The target was a PhnB-like domain-containing protein from Bacteroidota.

Target sequence: MKLNPYLNFDGNCEEAINFYADVLAGEIKMLMRFDQMPPDTCKIDDSLKDKVMHATLEFGDGNTMLFSDSGASGFVQGTNAHMSLNIPEEEEAEKVFMSLLEGGTETMPFGPVFWGGKFGMLTDKFGIQWMVSSVH

Starting minibinder sequence: HRPRLTAAQRRRVREFGRRGARLLKRAKREAGEDDDDDDDGHFDLEPLKQVLVMLDEALEENGLADLPQQDIIRAFWDGFAEVKNQ

Structure prediction before any mutation:
């Protein structure tokens, strides 16, 4: 049994994937655009033709995230989910936190926890919510 | 320089494409989207998302997930088109 987050975007998915690949030192394993699909397969808005229909990013110890610009009708950014990263190396964890924070909002400063290591929370510039910890 | 797909690998990925096309056709029938429809014609992309997630799973289960993505994409859509054009 595996769990893979599926992240929806409102037209800026390719920018987001490239950002996460850089920050997480990940590899984009798949990136399909709507215009690679055979003609007349689906009715799609012309504005989606060069957007991301399906993409996958692999990073760390076997983590996979899925991506698309094909969010459900009525795309709404929510607050009821977080991506949680544990990066045991404190210096690396702080670097990742600060990189994710660029253009975003810090919701809890990255700082010490009671029994060692650090923890912080943010919403990134694409509206994705993160927790980053360096706990052992 | 990445290795190309073998003929056997390409054939298997084409089979995933055929299966994806059949799944999408079934989803369209159940939704009635192939009827004479104009004003309410925004296409729900959820069936297409399901097909592509199933491709990811099929590639992993068959040890094909690390092959060159452009070759995978081409083979998949070739198989997809075989069913769509029949």

All structures and effects described here were predicted by computation, and none was measured experimentally.

## Variant 1: Trp77Tyr

Trp77Tyr, in helix 3 of the binder, was predicted to impair binding, and the starting design remained the running best. The tryptophan had rested against Met32, Met37, Pro38 and Met53 of the target. Tyrosine kept most of these contacts and added the target's Gln36, but no longer reached Met53. Nearby, the binder's Lys84 moved its hydrogen bond from the backbone of target Pro39 to that of Asp40. The larger indole ring probably covered this methionine-rich surface more completely than a phenol could.

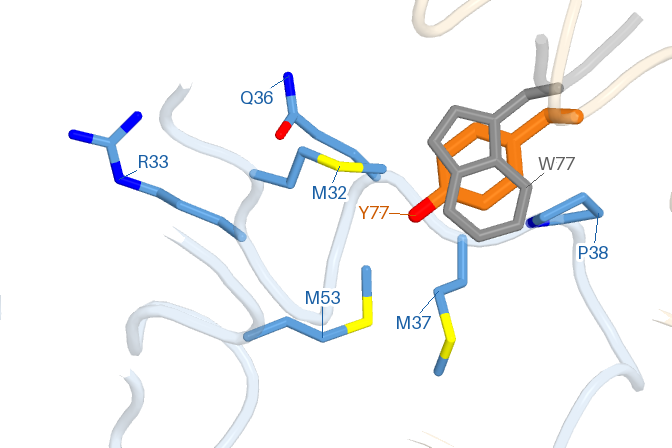
Trp77Tyr is shown with target Met32, Gln36, Met37, Pro38 and Met53, with the old side chain in gray, the new one in orange and target residues in blue. In every panel, a dashed line is a polar contact in that particular model; only those that persist from model to model count as bonds in the text.

## Variant 2: Leu45Asn + Lys49His + Phe76Leu

Leu45Asn + Lys49His + Phe76Leu was predicted to be severely damaging and was discarded. No reliable bound arrangement emerged, so only the original contacts could be examined. In binder helix 2, Leu45 had lain against the target's Phe34 and Ser70, while Lys49 had contacted Tyr6 and hydrogen-bonded to Asn8. The binder's Phe76, in helix 3, had only grazed target Met32. A polar amide beside Phe34, a shorter reach at position 49 or poorer packing within the binder could each have contributed.

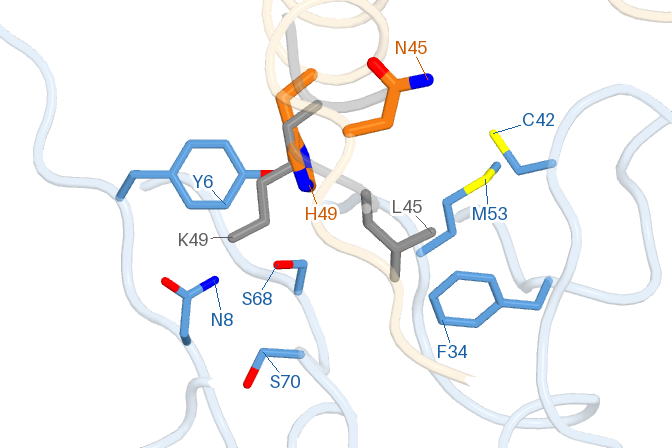
Leu45Asn and Lys49His are shown with target residues including Tyr6, Asn8, Phe34 and Ser70.

## Variant 3: Leu48Gln + Gln70Ile + Ile73Val

Predicted binding was greatly impaired by Leu48Gln + Gln70Ile + Ile73Val, which was not retained. The complex could not be modelled with confidence. The binder's Leu48, in helix 2, had contacted target Met37 and Met53, and its Ile73, in helix 3, had contacted Met30 and Met32. Gln70, also in binder helix 3, had made only marginal contact with target Gln36. Making one methionine-facing side chain polar and shortening another may have undermined the hydrophobic interface, although no mutation was isolated.

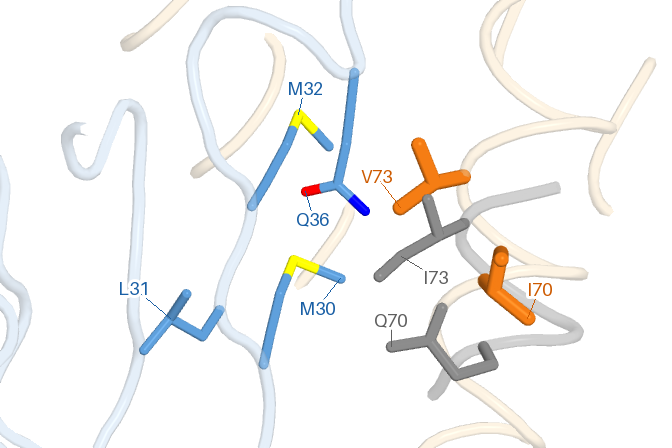
Gln70Ile and Ile73Val are shown with target Met30, Leu31, Met32 and Gln36.

## Variant 4: Gly32Asp + Glu46Ala + Leu52Met

The combination Gly32Asp + Glu46Ala + Leu52Met was predicted to be tolerated, but offered no gain and was not carried forward. Binder positions 32, in a loop, and 46, in helix 2, had no persistent target contact before or after mutation. At position 52 in helix 2, methionine met the same target residues as leucine had (Met32, Met53 and His54), consistent with their similar size and hydrophobicity. The binder's Gln69 lost its interactions with target Lys29 without an evident net cost.

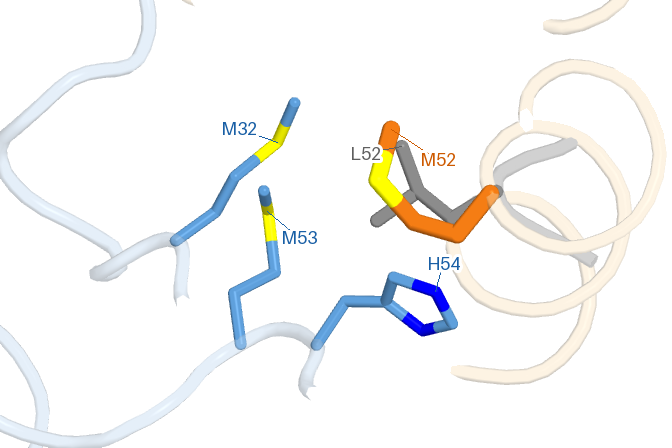
Leu52Met is shown with target Met32, Met53 and His54.

## Variant 5: Val53Ser

Val53Ser, in binder helix 2, was predicted to be damaging, so valine was kept. Valine had sat against the target's Tyr6, whereas serine only brushed Tyr6, His54 and Leu66. The contact between binder Leu48 and target Met37 also disappeared. A small, polar side chain was probably a poorer partner for the tyrosine ring than a branched, nonpolar one.

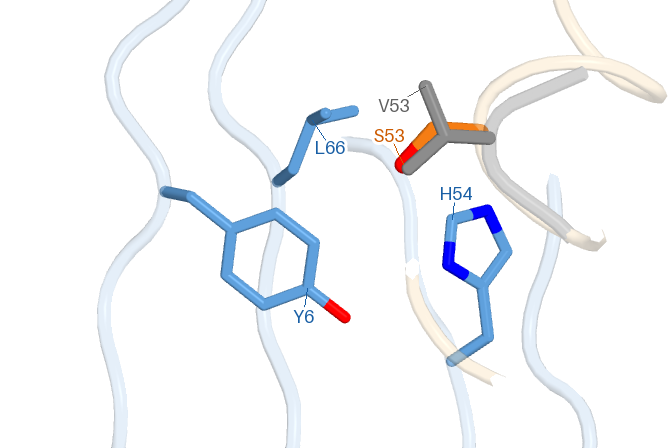
Val53Ser is shown with target Tyr6, His54 and Leu66.

## Variant 6: Glu46Lys + Glu60Asp + Ala65Leu

With Glu46Lys + Glu60Asp + Ala65Leu, predicted binding was impaired and the running best stayed unchanged. In binder helix 2, position 46 still had no stable target contact, and Asp60 preserved the salt bridge that glutamate had formed with target Lys2. In the following loop, alanine at position 65 had skimmed the target's Lys29, and leucine skimmed both Lys29 and Glu58. These small differences did not explain the outcome.

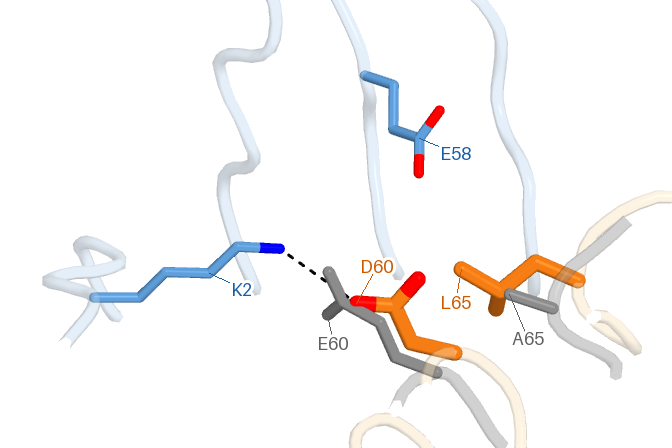
Glu60Asp and Ala65Leu are shown with target Lys2 and Glu58.

## Variant 7: Lys28Thr

Lys28Thr, in binder helix 1, was predicted to be neutral and was not adopted. Lysine had donated a hydrogen bond to the backbone of target Thr41, while the shorter threonine made no lasting target contact. The binder's Lys84 gained a hydrogen bond to the backbone of target Asp40. Either the original bond contributed little or the new one compensated for it.

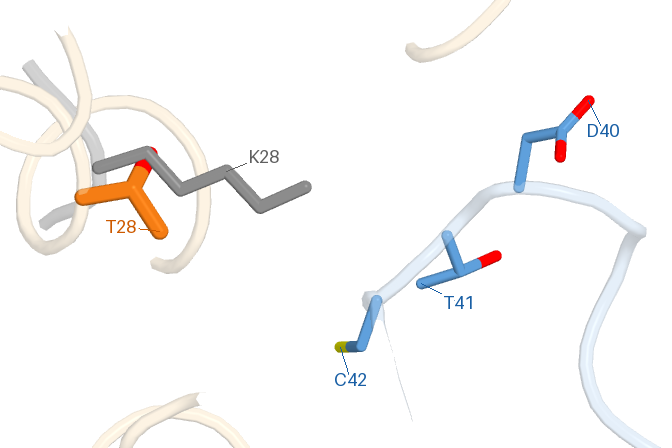
Lys28Thr is shown with target Asp40, Thr41 and Cys42.

## Variant 8: Lys84Arg

No appreciable change in binding was predicted for Lys84Arg, near the end of binder helix 3, and lysine was retained. Lysine had hydrogen-bonded to the backbone of target Pro39 and leaned against Thr41. Arginine bonded to the backbone of Asp40 instead and gave up the Thr41 contact. This target loop appeared to accept either long hydrogen-bond donor.

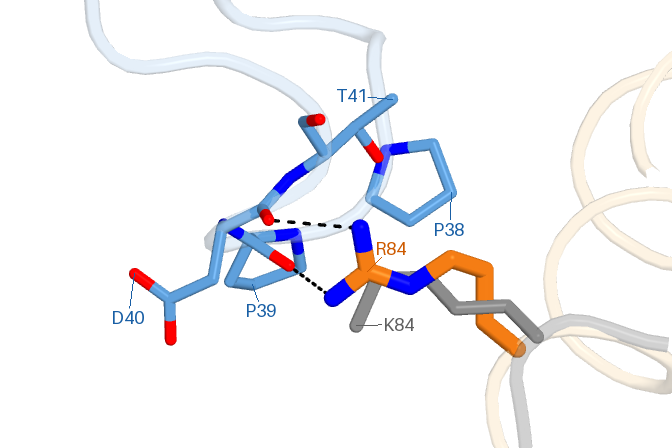
Lys84Arg is shown with target Pro38, Pro39, Asp40 and Thr41.

## Variant 9: Leu52His + Glu60Tyr + Gln69Val

Leu52His + Glu60Tyr + Gln69Val was predicted to impair binding severely and was set aside. The modelling gave no dependable placement of the binder. In helix 2, a polar ring replaced the leucine that had contacted target Met32, Met53 and His54, and tyrosine removed the charge paired with target Lys2. In helix 3, Gln69 had contacted target Lys29 and Met30 and hydrogen-bonded to the backbone of Ile28, Lys29 and Leu31, bonds that a valine side chain could not form. Any of these changes might have driven the result.

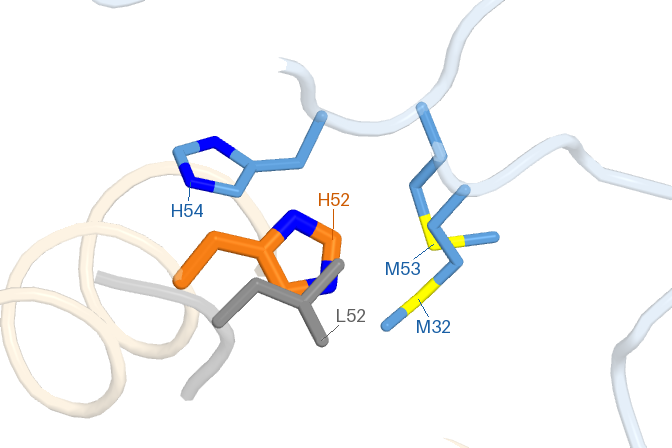
Leu52His is shown with target Met32, Met53 and His54.

## Variant 10: Leu52Met + Asp56Gly + Gln69Glu

A damaging effect was predicted for Leu52Met + Asp56Gly + Gln69Glu, and the starting design remained the running best. In binder helix 2, Met52 contacted target Met53 and His54 but not Met32, and Gly56 lost both the hydrogen bond and the packing that aspartate had made with His54. In helix 3, Glu69 stayed against target Lys29 and Met30, but exchanged glutamine's backbone hydrogen bonds for bonding to the Met30 backbone.

Elsewhere, binder Leu48 and Ile72 gained contacts with target Phe34 and Met30, respectively, while binder Ile73 lost Met30 and Trp77 lost Met32. Asp56Gly was a plausible contributor, since it removed a polar interaction and glycine tends to destabilize helices, but it was not tested alone.

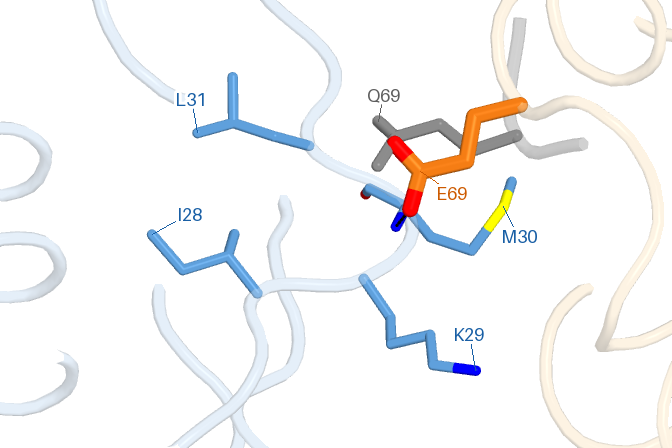
Gln69Glu is shown with target Ile28, Lys29, Met30 and Leu31.

## Variant 11: Gln69Asp

Gln69Asp, at the start of binder helix 3, was predicted to improve binding and became the running best. Aspartate retained the contact with target Met30 and the hydrogen bond to the Leu31 backbone, but relinquished Ile28 and Lys29. Its neighbors engaged more closely: binder Gln70 formed hydrogen bonds to the target's Leu31 backbone and Gln36, and binder Ile73 came against Gln36. Binder Leu48 lost contact with target Met37.

The short carboxylate, able to accept a hydrogen bond from a backbone amide, may have let helix 3 settle more snugly along the edge of the target strand. The benefit seemed to arise through neighboring residues, since position 69 itself made less contact than before.

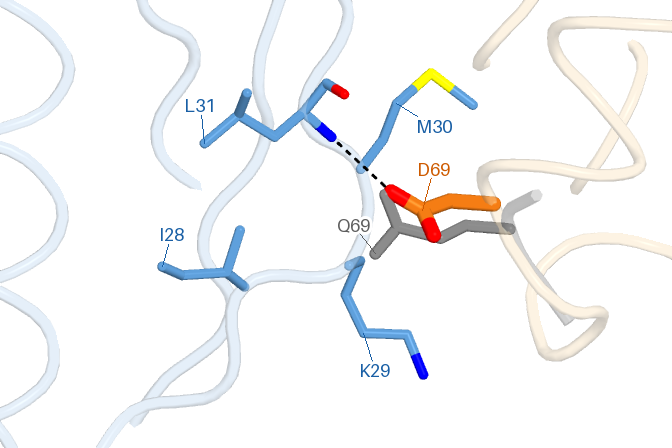
Gln69Asp is shown with target Ile28, Lys29, Met30 and Leu31.

## Variant 12: Asp39Asn + His42Val + Leu67Met

Asp39Asn + His42Val + Leu67Met was predicted to be tolerated, without displacing the running best. All three positions lay in binder loops, and neither 39 nor 67 consistently contacted the target with either side chain. Valine at position 42 removed the histidine's hydrogen bond to target Ser73. Meanwhile, binder Lys49 gained a hydrogen bond to target Ser70, and binder Ile72 reached target Met30. The Ser73 bond therefore appeared dispensable or readily offset.

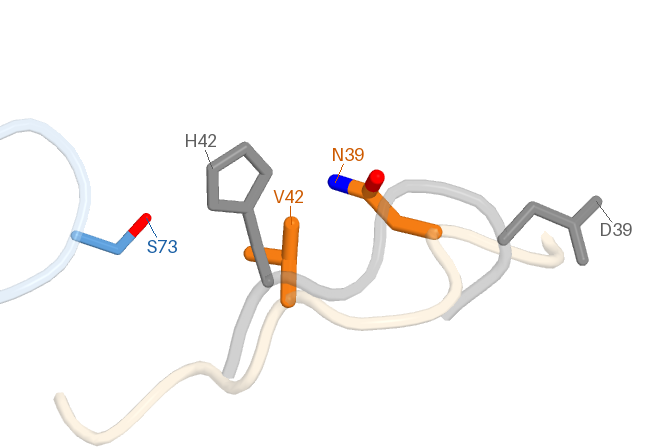
His42Val and Asp39Asn are shown with target Ser73.

## Variant 13: Asp69Lys

Reversing the charge in binder helix 3 with Asp69Lys was predicted to be damaging, and aspartate was kept. Lysine lay against target Lys29 and Met30 but lacked the hydrogen bond to the Leu31 backbone. Binder Gln70 also lost its bond to that backbone, and binder Ile73 lost contact with target Gln36. Although binder Leu48 regained target Met37, binder Glu60 came close to the like-charged Glu58 of the target. Lysine probably disrupted the arrangement favored by aspartate because it was longer, could not accept a hydrogen bond and placed a positive charge near target Lys29.

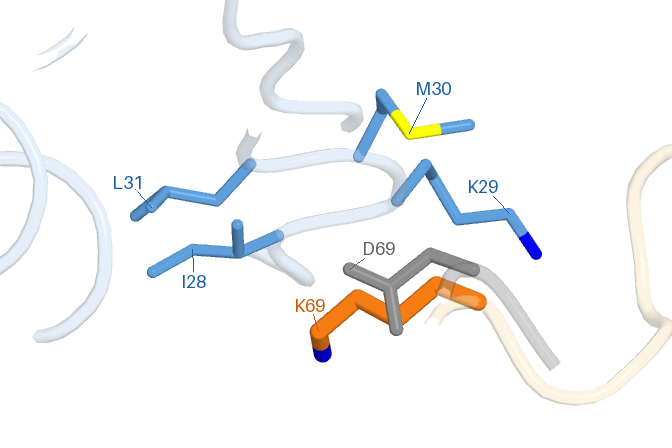
Asp69Lys is shown with target Ile28, Lys29, Met30 and Leu31.

## Variant 14: Leu52Met

On its own, Leu52Met was predicted to leave binding essentially unchanged, and it was not carried forward. This helix 2 position of the binder still contacted target Met32, Met53 and His54. The backbone of binder Asp37 gained a hydrogen bond to target Lys43 and binder Leu48 contacted target Met37, while binder Val53 drew away from target Tyr6. As in variant 4, the site seemed to accept either medium-sized hydrophobic side chain.

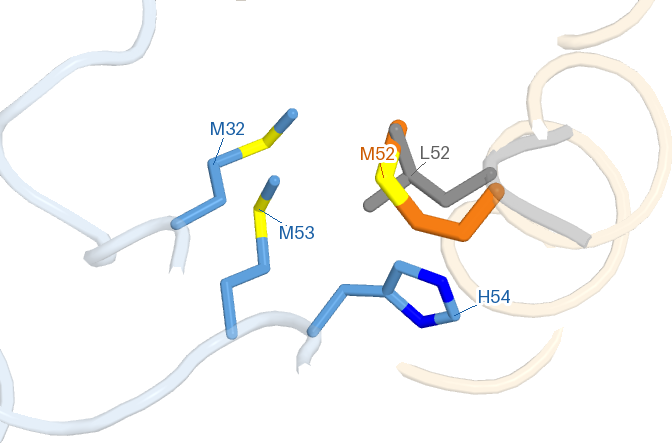
Leu52Met is shown with target Met32, Met53 and His54.

## Variant 15: Asp40Ala + His42Val + Pro68Ser

Asp40Ala + His42Val + Pro68Ser was predicted to be advantageous, and all three mutations joined Gln69Asp in the running best. None of the new side chains, all in binder loops, contacted the target persistently, and the bond from binder His42 to target Ser73 was again lost. The gains appeared at the binder's N-terminus, where Arg2 formed a salt bridge with target Glu27, hydrogen-bonded to the backbone of Lys29 and lay against that residue. Altered loop flexibility or charge may have acted indirectly, but the benefit could not be assigned to one mutation.

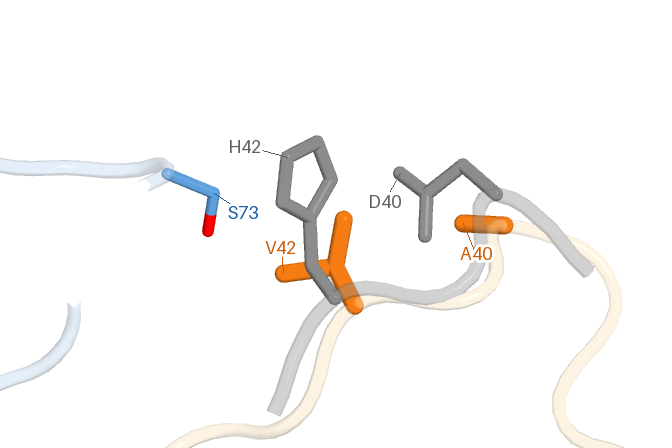
His42Val and Asp40Ala are shown with target Ser73.

## Variant 16: Pro47Asp

Improved binding was predicted for Pro47Asp, which was added to the running best. Neither proline nor aspartate at this position, early in binder helix 2, had a stable target contact. Around it, binder Phe43 formed a backbone-to-backbone hydrogen bond with target Thr41, and binder Leu45 and Leu48 came against target Cys42 and Thr41, respectively. In exchange, binder Lys28 lost its bond to target Thr41, Leu45 left target Ser70, and Lys49 left target Tyr6. Aspartate generally suits the first turn of a helix, and replacing the rigid proline may have allowed this segment to fit the target loop more closely.

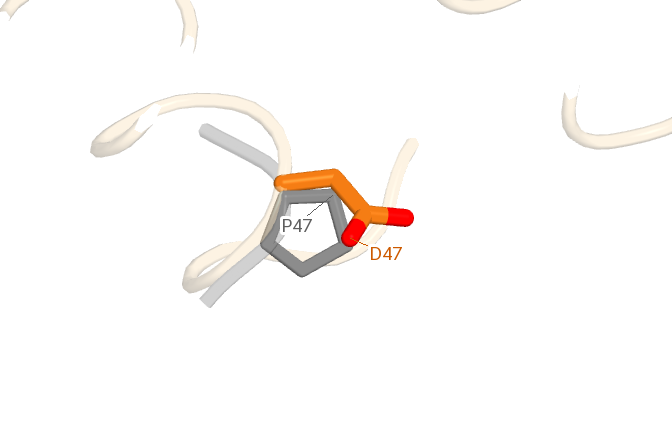
Pro47Asp is shown with no target residue close enough to be drawn.

## Variant 17: Lys84Gln

Lys84Gln, in binder helix 3, was predicted to be tolerated but brought no advantage, so lysine remained. Glutamine hydrogen-bonded to target Thr41, replacing the lysine's packing against that residue and its bond to the Pro39 backbone. Together with variant 8, this suggested that several polar side chains could serve here and that a positive charge was unnecessary.

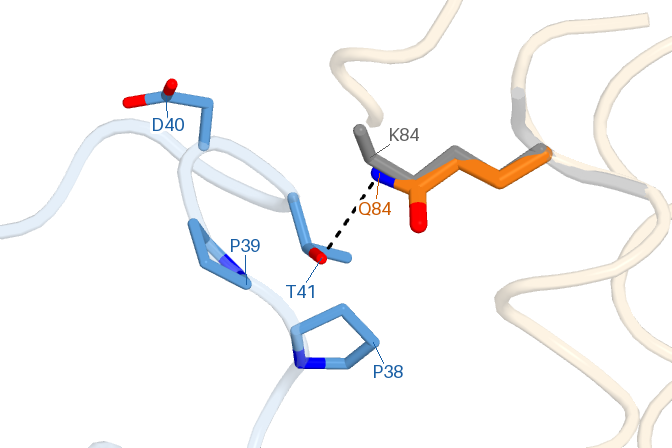
Lys84Gln is shown with target Pro38, Pro39, Asp40 and Thr41.

## Final design and target preferences

The best design overall was variant 16, carrying Asp40Ala + His42Val + Pro47Asp + Pro68Ser + Gln69Asp. It was predicted to bind far better than the starting design, and its interface was modelled with confidence.

Final sequence: HRPRLTAAQRRRVREFGRRGARLLKRAKREAGEDDDDDDAGVFDLEDLKQVLVMLDEALEENGLADLSDQDIIRAFWDGFAEVKNQ

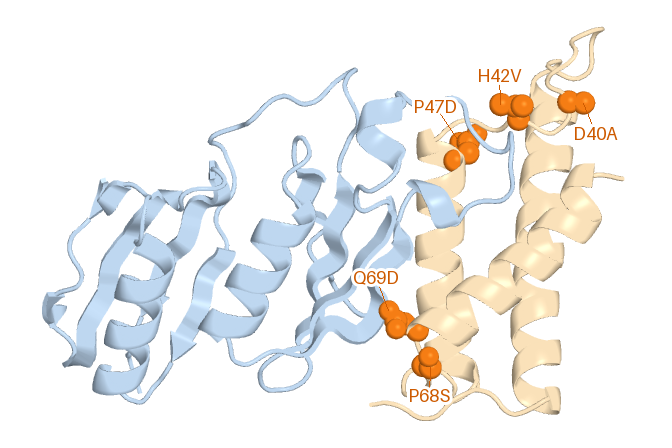
The final complex is shown with the target in pale blue, the binder in pale orange and side chains that differ from the starting design as orange spheres.

The predictions favored hydrophobic coverage of the target's methionine-rich surface by binder helices 2 and 3. Binder Trp77 spanned target Met32, Gln36, Met37, Pro38 and Met53 and was preferred to tyrosine. Binder position 52 accepted leucine or methionine, and valine was preferred to serine at 53, against target Tyr6. Binder Leu45, Leu48 and Ile73 extended this coverage toward target Phe34, Met53 and Met30, respectively, although their importance was inferred only from contacts and combined mutations.

Around this core, the predictions favored a short acidic residue at binder position 69, with Asp69 and Gln70 both bonding to the target's Leu31 backbone. Further polar links joined binder Asp56 to target His54, Lys49 to Ser68, Asp66 to Lys29 and Arg2 to Glu27. Binder position 84 accepted lysine, arginine or glutamine. Away from direct contact, aspartate was preferred to proline at binder position 47, and Ala40, Val42 and Ser68 were favored as a group. The changes to avoid, according to the predictions, were a smaller ring at 77, serine at 53, lysine at 69, and combinations that made the interface leucines polar or removed the side chain of Asp56.